# Reading a nanobody interface on a RelE/ParE toxin

The starting design is a 118-residue nanobody modelled against a type II toxin-antitoxin system RelE/ParE family toxin from Acidobacteriota.

Target: MRRLFLLTPEAKSDLEQILLDIAEDSPDTAERLRQEFYEGLQSLGRLPGIGHYHDELLSRKYRFWNFYSYVVAYVWEARPIQVISVVHGARDLAVFFNLRVGQDT

Starting nanobody: QVQLVETGGGLVQPGGSLKLSCAASGSISSFFTVGWYRQAPGKQRELVATMFNNGGTYSEDSVKGRFTISRDNAKNTVYLQMNSLKPEDTAVYYCNALLISGSLDLYWGQGTQVTVSS

Here is the predicted structure of the unmutated complex.
Amino acid sequence: MRRLFLLTPEAKSDLEQILLDIAEDSPDTAERLRQEFYEGLQSLGRLPGIGHYHDELLSRKYRFWNFYSYVVAYVWEARPIQVISVVHGARDLAVFFNLRVGQDT
Amino acid sequence: QVQLVETGGGLVQPGGSLKLSCAASGSISSFFTVGWYRQAPGKQRELVATMFNNGGTYSEDSVKGRFTISRDNAKNTVYLQMNSLKPEDTAVYYCNALLISGSLDLYWGQGTQVTVSS
């Protein structure tokens, strides 16, 4: 069966850490967010163009999709799209993405 | 490839109890979540309870205090203890698991019927 999106190992770890950190304090909140991430990432895979470019962060190979307070970065022309990160928007995104994409090369 | 098989459904009177079991073909400790959904005739499938791999649990408000999700990793089995059953709990109950790997992969069992009737 074709998937609508793939996660890099780092994106997998991002998502797991986010959800488990929330689940330690509120399993109810974590469950709602888990369902919404599942549905949101499926929707992103169906319509990859809804994300936007951030030329100051990464090349136009990548798009960025805002989801609550999180930023999802992905290779938007890949089919299935490849999600490379899920990161809180309050982080230093320039530093974060330089480390993340440099590691992938 | 993961297979989930539910057992333990049946006919029970209002106020009664049932314990559902879901046997997994793989290690349940690898799943990010395991859980139970239900679907009554003519209704959409709805979440009943979830357990995260850290042990945290969620239950829908309509079953909170009456249903308890648990697991036994050694037996690769997830349970739903259902107490104080009401006719509104009548549904097909499905075991569910989420694996976070190269994608988000949901696995479903075939379902087991629970009927609460006087």

Numbering is sequential along each chain, not by an antibody scheme. The nanobody's CDR1 and CDR2 loops lie against target helices, with Phe32 on the target's Leu19 and Leu20, and Phe52 on its Ala23 and Ala30. CDR3 pairs backbone to backbone with the target's Leu7 and sets Leu104 against its Phe5 and Tyr38.

All structures and binding effects here come from computation, not experiment. Each step mutates the nanobody and compares it with the reference, the best design so far.

## Asn54Leu and Ser101Asn

Q: In your opinion, do Asn54Leu and Ser101Asn push predicted affinity up or down?

A: Far down, with no reliable pose. In the reference, Asn54 rests on the target's Leu20, while Ser101 only grazes its Leu7 and Lys12. Leucine seems a natural partner for Leu20, so these contacts leave the result unexplained.

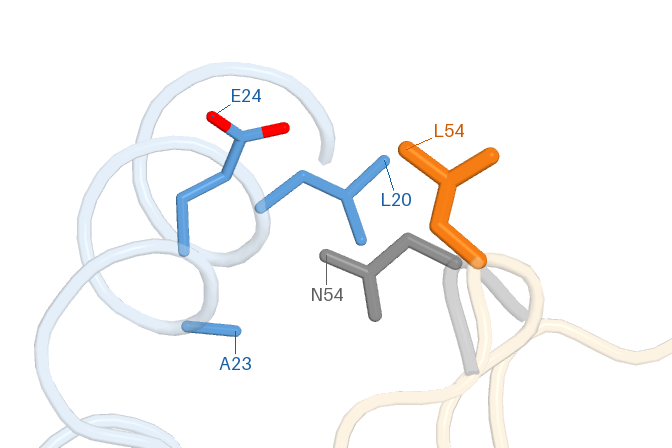
Asn54Leu overlaid on the reference pose near the target's Leu20, with the old side chain gray, the new one orange and target residues blue. Throughout, dashed lines are the polar contacts of just the one model drawn; the text goes by what most predictions agree on, which may be fewer bonds.

## Phe32Leu and Leu104Asn

Q: Suppose Phe32Leu and Leu104Asn were present. Would the modelled binder be poorer?

A: Yes, much poorer, and its placement becomes uncertain. Phe32 normally covers the target's Glu16, Leu19 and Leu20, and Leu104 its Phe5, Leu7, Leu15 and Tyr38. Shrinking one side chain and making the other polar probably weakens hydrophobic packing.

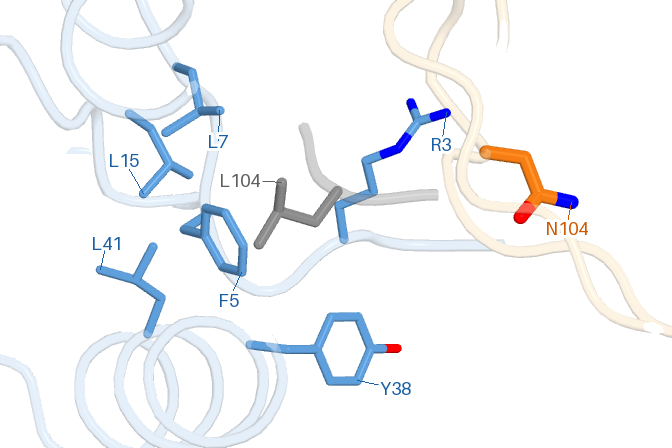
Leu104Asn overlaid on the reference pose near the target's Phe5, Leu7 and Tyr38.

## Asn53Gln and Asp105Trp

Q: Is predicted binding gained or reduced with Asn53Gln and Asp105Trp?

A: Gained, and this becomes the reference. Position 105 trades a salt bridge with the target's Arg3 for packing against it, as aromatic rings often do with arginine. Gln53 only brushes the target's Leu20, where Asn53 rested. The binder's Leu98 also reaches Tyr38, and Ile100 takes over Leu15 from Leu104. Neither mutation can be credited alone.

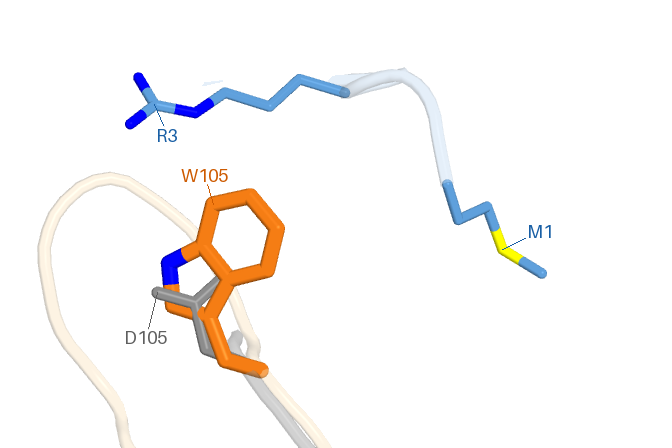
Asp105Trp beside the target's Met1 and Arg3.

## Phe52Ile and Leu104Ile

Q: Could you tell me whether Phe52Ile with Leu104Ile loses or gains predicted affinity?

A: It loses heavily, leaving no dependable pose. In the reference, Phe52 spans the target's Ala23, Ala30 and Glu31, and Leu104 meets its Phe5 and Tyr38. Isoleucine is also hydrophobic but branches near the backbone, so shape may matter at one or both sites.

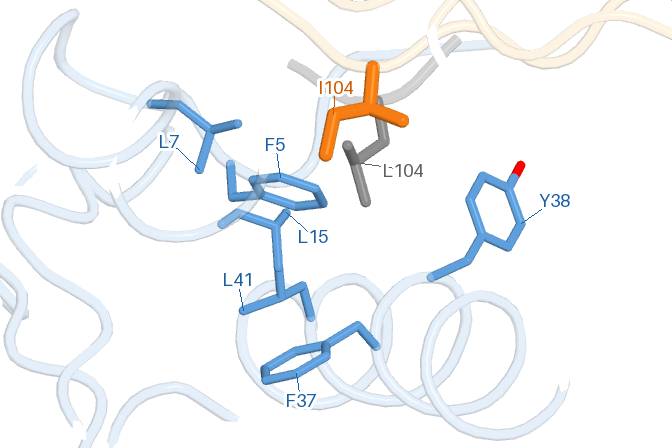
Leu104Ile overlaid on the reference pose near the target's Phe5 and Tyr38.

## Phe32Asp and Ser101Gly

Q: I'm tempted to drop Phe32Asp with Ser101Gly. Would I miss a better predicted binder?

A: No, computed binding falls sharply and the pose is unresolved. Aspartate would put a negative charge by the target's Leu19, Leu20 and acidic Glu16, a likely mismatch. Glycine removes little contact but may loosen CDR3.

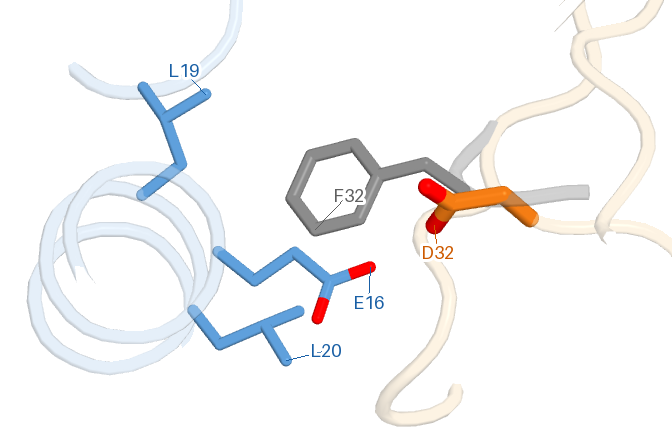
Phe32Asp overlaid on the reference pose near the target's Glu16, Leu19 and Leu20.

## Phe32Tyr and Phe52Ile

Q: Which way would you expect Phe32Tyr and Phe52Ile to move affinity?

A: Steeply down in the prediction, without a trustworthy pose. Tyrosine adds a hydroxyl near the target's leucines, and isoleucine removes the ring over its alanines. Phe52Ile also appeared in an earlier large loss, so tyrosine need not be responsible.

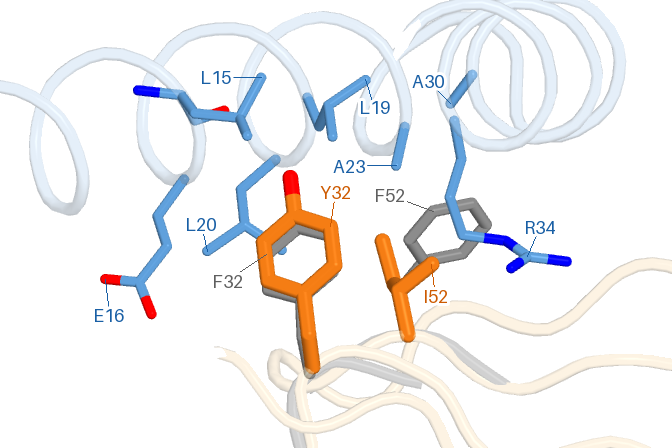
Phe32Tyr and Phe52Ile overlaid on the reference pose near the target's Leu19, Leu20, Ala23 and Ala30.

## Gln53Glu and Leu98His

Q: With Gln53Glu and Leu98His present, would predicted binding be poorer?

A: Yes, far poorer, and no convincing pose emerges. Glutamate brings like charge toward the target's Glu16, which Gln53 skims. Histidine replaces a leucine lying against the target's Arg34 and Tyr38 with a polar ring. Either could be costly.

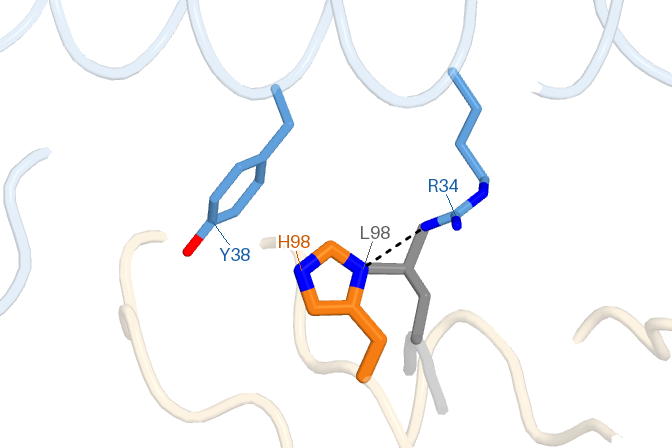
Leu98His beside the target's Arg34 and Tyr38.

## Tyr58Ser and Trp105Tyr

Q: Do Tyr58Ser and Trp105Tyr gain or reduce modelled binding?

A: They gain, and both enter the reference. Ser58 gives up the target's Glu31 but keeps Pro27 and Asp28, now hydrogen-bonding to the latter. Tyr105 still lies against the target's Arg3 and adds a hydrogen bond to it. The binder's Phe52 also reaches Pro27. The new polar contacts plausibly help.

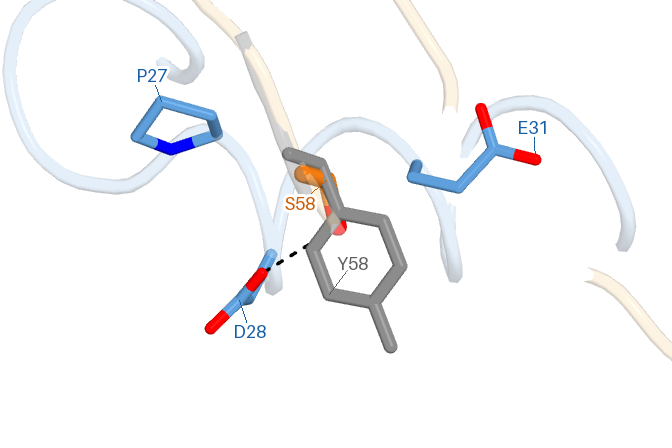
Tyr58Ser beside the target's Pro27, Asp28 and Glu31.

## Thr57Trp and Ile100Trp

Q: Would you kindly say whether Thr57Trp with Ile100Trp loses or gains computed affinity?

A: It loses a great deal. Trp57, like threonine, hardly meets the target's Pro27. Trp100 keeps the target's Lys12 and Leu15 but exchanges Glu16 for Leu7. The binder's Thr33 and Tyr37 lose Arg34, and Phe52 loses Pro27, suggesting that the added bulk shifts the nanobody.

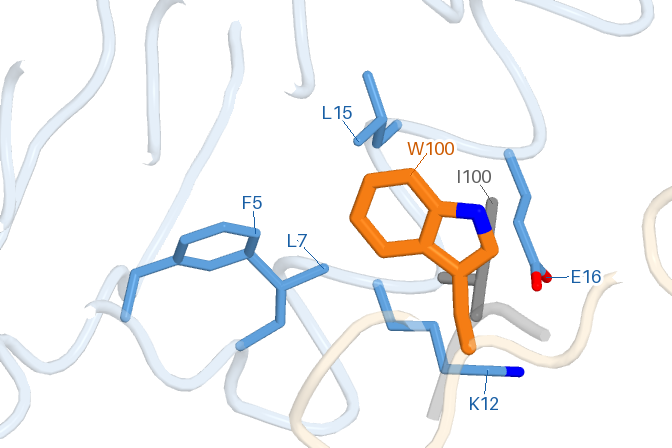
Ile100Trp among the target's Leu7, Lys12, Leu15 and Glu16.

## Leu98Ile and Leu104Trp

Q: If I left out Leu98Ile with Leu104Trp, would I miss a better binder?

A: No, predicted binding declines. Trp104 keeps the target's Phe5 and Tyr38, adding Arg34, Phe37 and a backbone hydrogen bond to Arg3. However, Ile98 loses Tyr38, Ile100 loses Glu16, and Thr33 leaves Arg34 as Phe32 reaches it. The larger ring may gain contacts at its neighbors' expense.

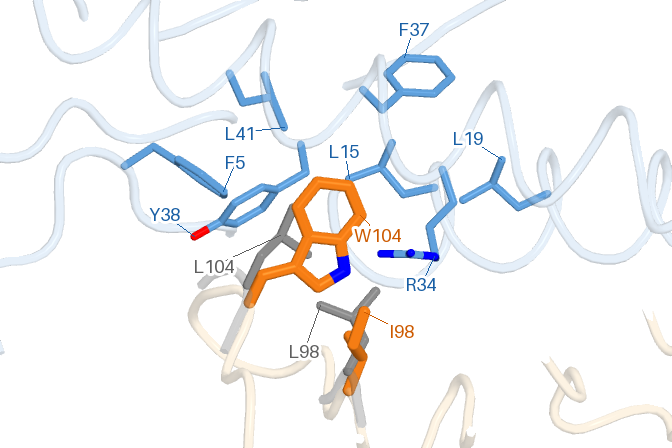
Leu104Trp and Leu98Ile near the target's Phe5, Arg34, Phe37 and Tyr38.

## Leu104Lys and Leu106Phe

Q: What is your view: do Leu104Lys and Leu106Phe raise or lower predicted affinity?

A: They lower it greatly, and the pose is in doubt. Both leucines lie against the target's Tyr38 in the reference. Lysine would bring charge into that hydrophobic patch, and phenylalanine might crowd it.

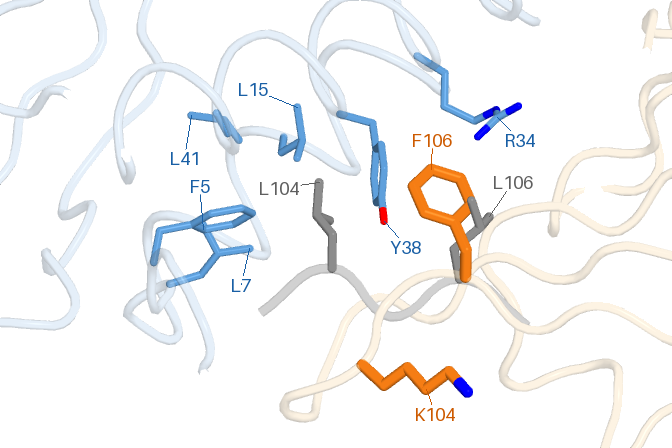
Leu104Lys and Leu106Phe overlaid on the reference pose near the target's Phe5 and Tyr38.

## Ser58Phe and Leu106Arg

Q: Suppose the nanobody carried Ser58Phe and Leu106Arg. Would the model show a poorer binder?

A: Yes, by a wide margin. Phe58 touches the target's Asp28 and Glu31 but forfeits the hydrogen bond, and both it and Phe52 lose Pro27. Arg106 keeps the target's Tyr38 but sits near its Arg34, where repulsion is likely.

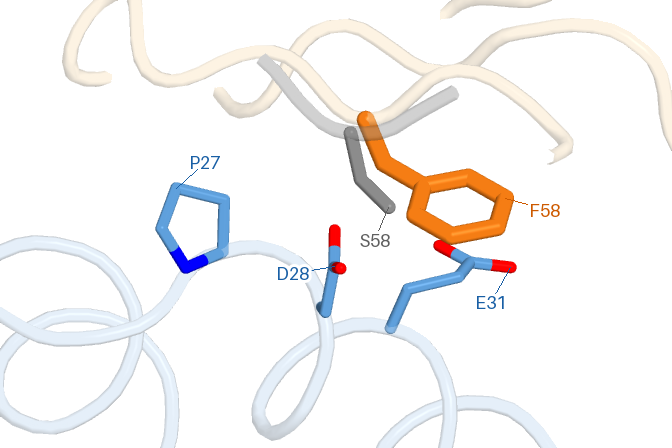
Ser58Phe beside the target's Pro27, Asp28 and Glu31.

## Phe52Met and Gly56Ala

Q: Is computed binding gained or reduced with Phe52Met and Gly56Ala?

A: Neither; it is about unchanged, so the reference stays. Met52 keeps the target's Ala30 and finds Arg34, but leaves Ala23, Pro27 and Glu31. Ala56 settles on Pro27, which glycine scarcely reached, perhaps offsetting losses. Elsewhere, the binder's Tyr37, Leu47 and Ser58 lose Arg34, Glu31 and Pro27, respectively.

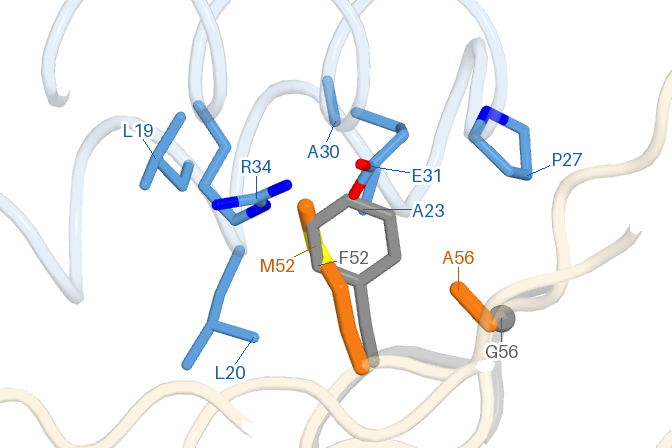
Phe52Met and Gly56Ala near the target's Ala23, Pro27, Ala30 and Arg34.

## Gly56Val and Leu106Met

Q: Please tell me, does Gly56Val with Leu106Met lose or gain predicted affinity?

A: It gains, becoming the reference. Val56 covers the target's Ala23 and Pro27, plausibly filling space that glycine left empty, while Met106 preserves the Tyr38 contact. The gain comes despite the binder's Asp61 approaching the like-charged Asp28, Phe52 leaving Pro27, and Ser58 retaining only its hydrogen bond with Asp28.

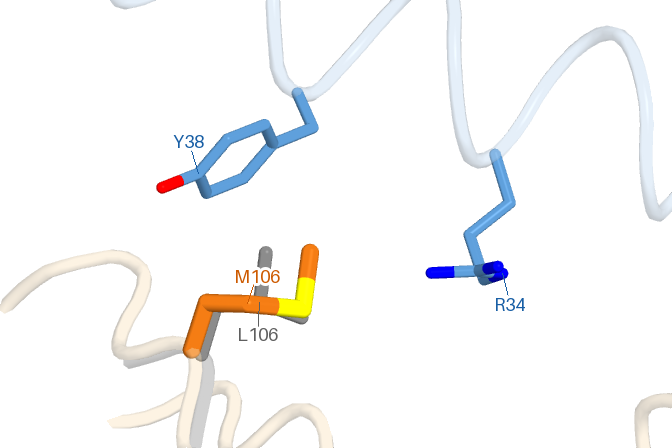
Leu106Met beside the target's Arg34 and Tyr38.

## Ser101Asn and Leu104Lys

Q: I might skip Ser101Asn with Leu104Lys. Would that cost me a better binder?

A: No, predicted binding drops steeply, with no credible pose. Ser101 makes little contact, whereas Leu104 nestles against the target's Phe5, Leu7 and Tyr38. Buried charge is a likely culprit, though both mutations also featured in earlier losses.

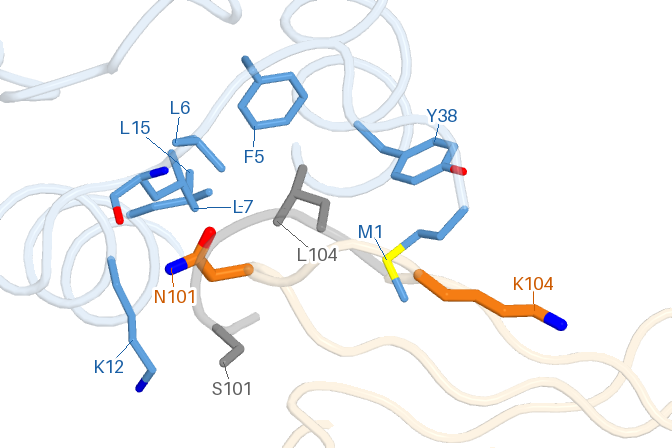
Leu104Lys and Ser101Asn overlaid on the reference pose near the target's Phe5, Leu7, Lys12 and Tyr38.

## Phe52Pro and Ser58Ala

Q: Would you say Phe52Pro and Ser58Ala send predicted affinity up or down?

A: Far down, and the nanobody cannot be placed with confidence. Proline removes the ring covering the target's Leu20, Ala23, Ala30 and Glu31, and may distort CDR2. Alanine lacks the hydroxyl that bonds to its Asp28.

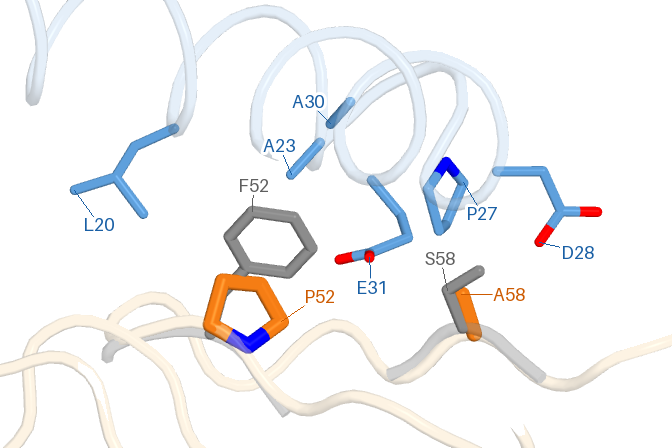
Phe52Pro and Ser58Ala overlaid on the reference pose near the target's Ala23, Asp28 and Ala30.

## What this target wants

The best design carries Asn53Gln, Gly56Val, Tyr58Ser, Asp105Tyr and Leu106Met. It has a confidently modelled interface and is predicted to bind far better than the start.

Final nanobody: QVQLVETGGGLVQPGGSLKLSCAASGSISSFFTVGWYRQAPGKQRELVATMFQNGVTSSEDSVKGRFTISRDNAKNTVYLQMNSLKPEDTAVYYCNALLISGSLYMYWGQGTQVTVSS

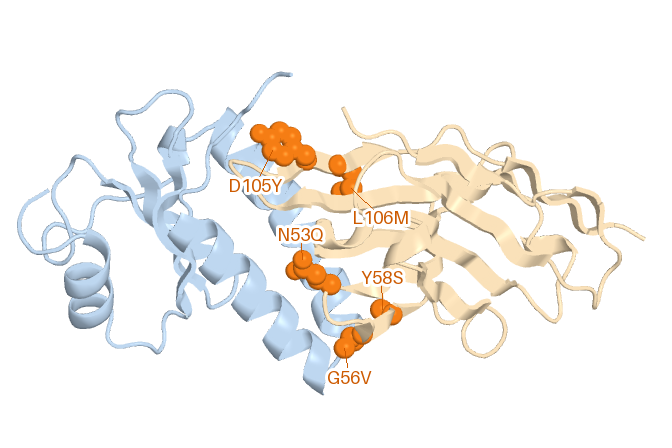
The final complex, with the target pale blue, the binder pale orange and side chains that differ from the start as orange spheres.

Because mutations came in pairs, individual preferences are inferences. The predictions favor keeping a hydrophobic core: Phe32 on the target's Leu19 and Leu20, Phe52 on its Ala23 and Ala30, and Leu98, Ile100 and Leu104 across its Leu15, Tyr38 and Phe5. Methionine at 52 appears tolerable alongside Ala56.

Around that core, they favor valine at 56 over the target's Pro27, serine at 58 bonding to Asp28, an aromatic at 105 against Arg3, and a flexible nonpolar chain at 106 on Tyr38. They disfavor polar or charged residues in the core, like charges near the target's Glu16 or Arg34, isoleucine or proline at 52, and tryptophan at 100 or 104.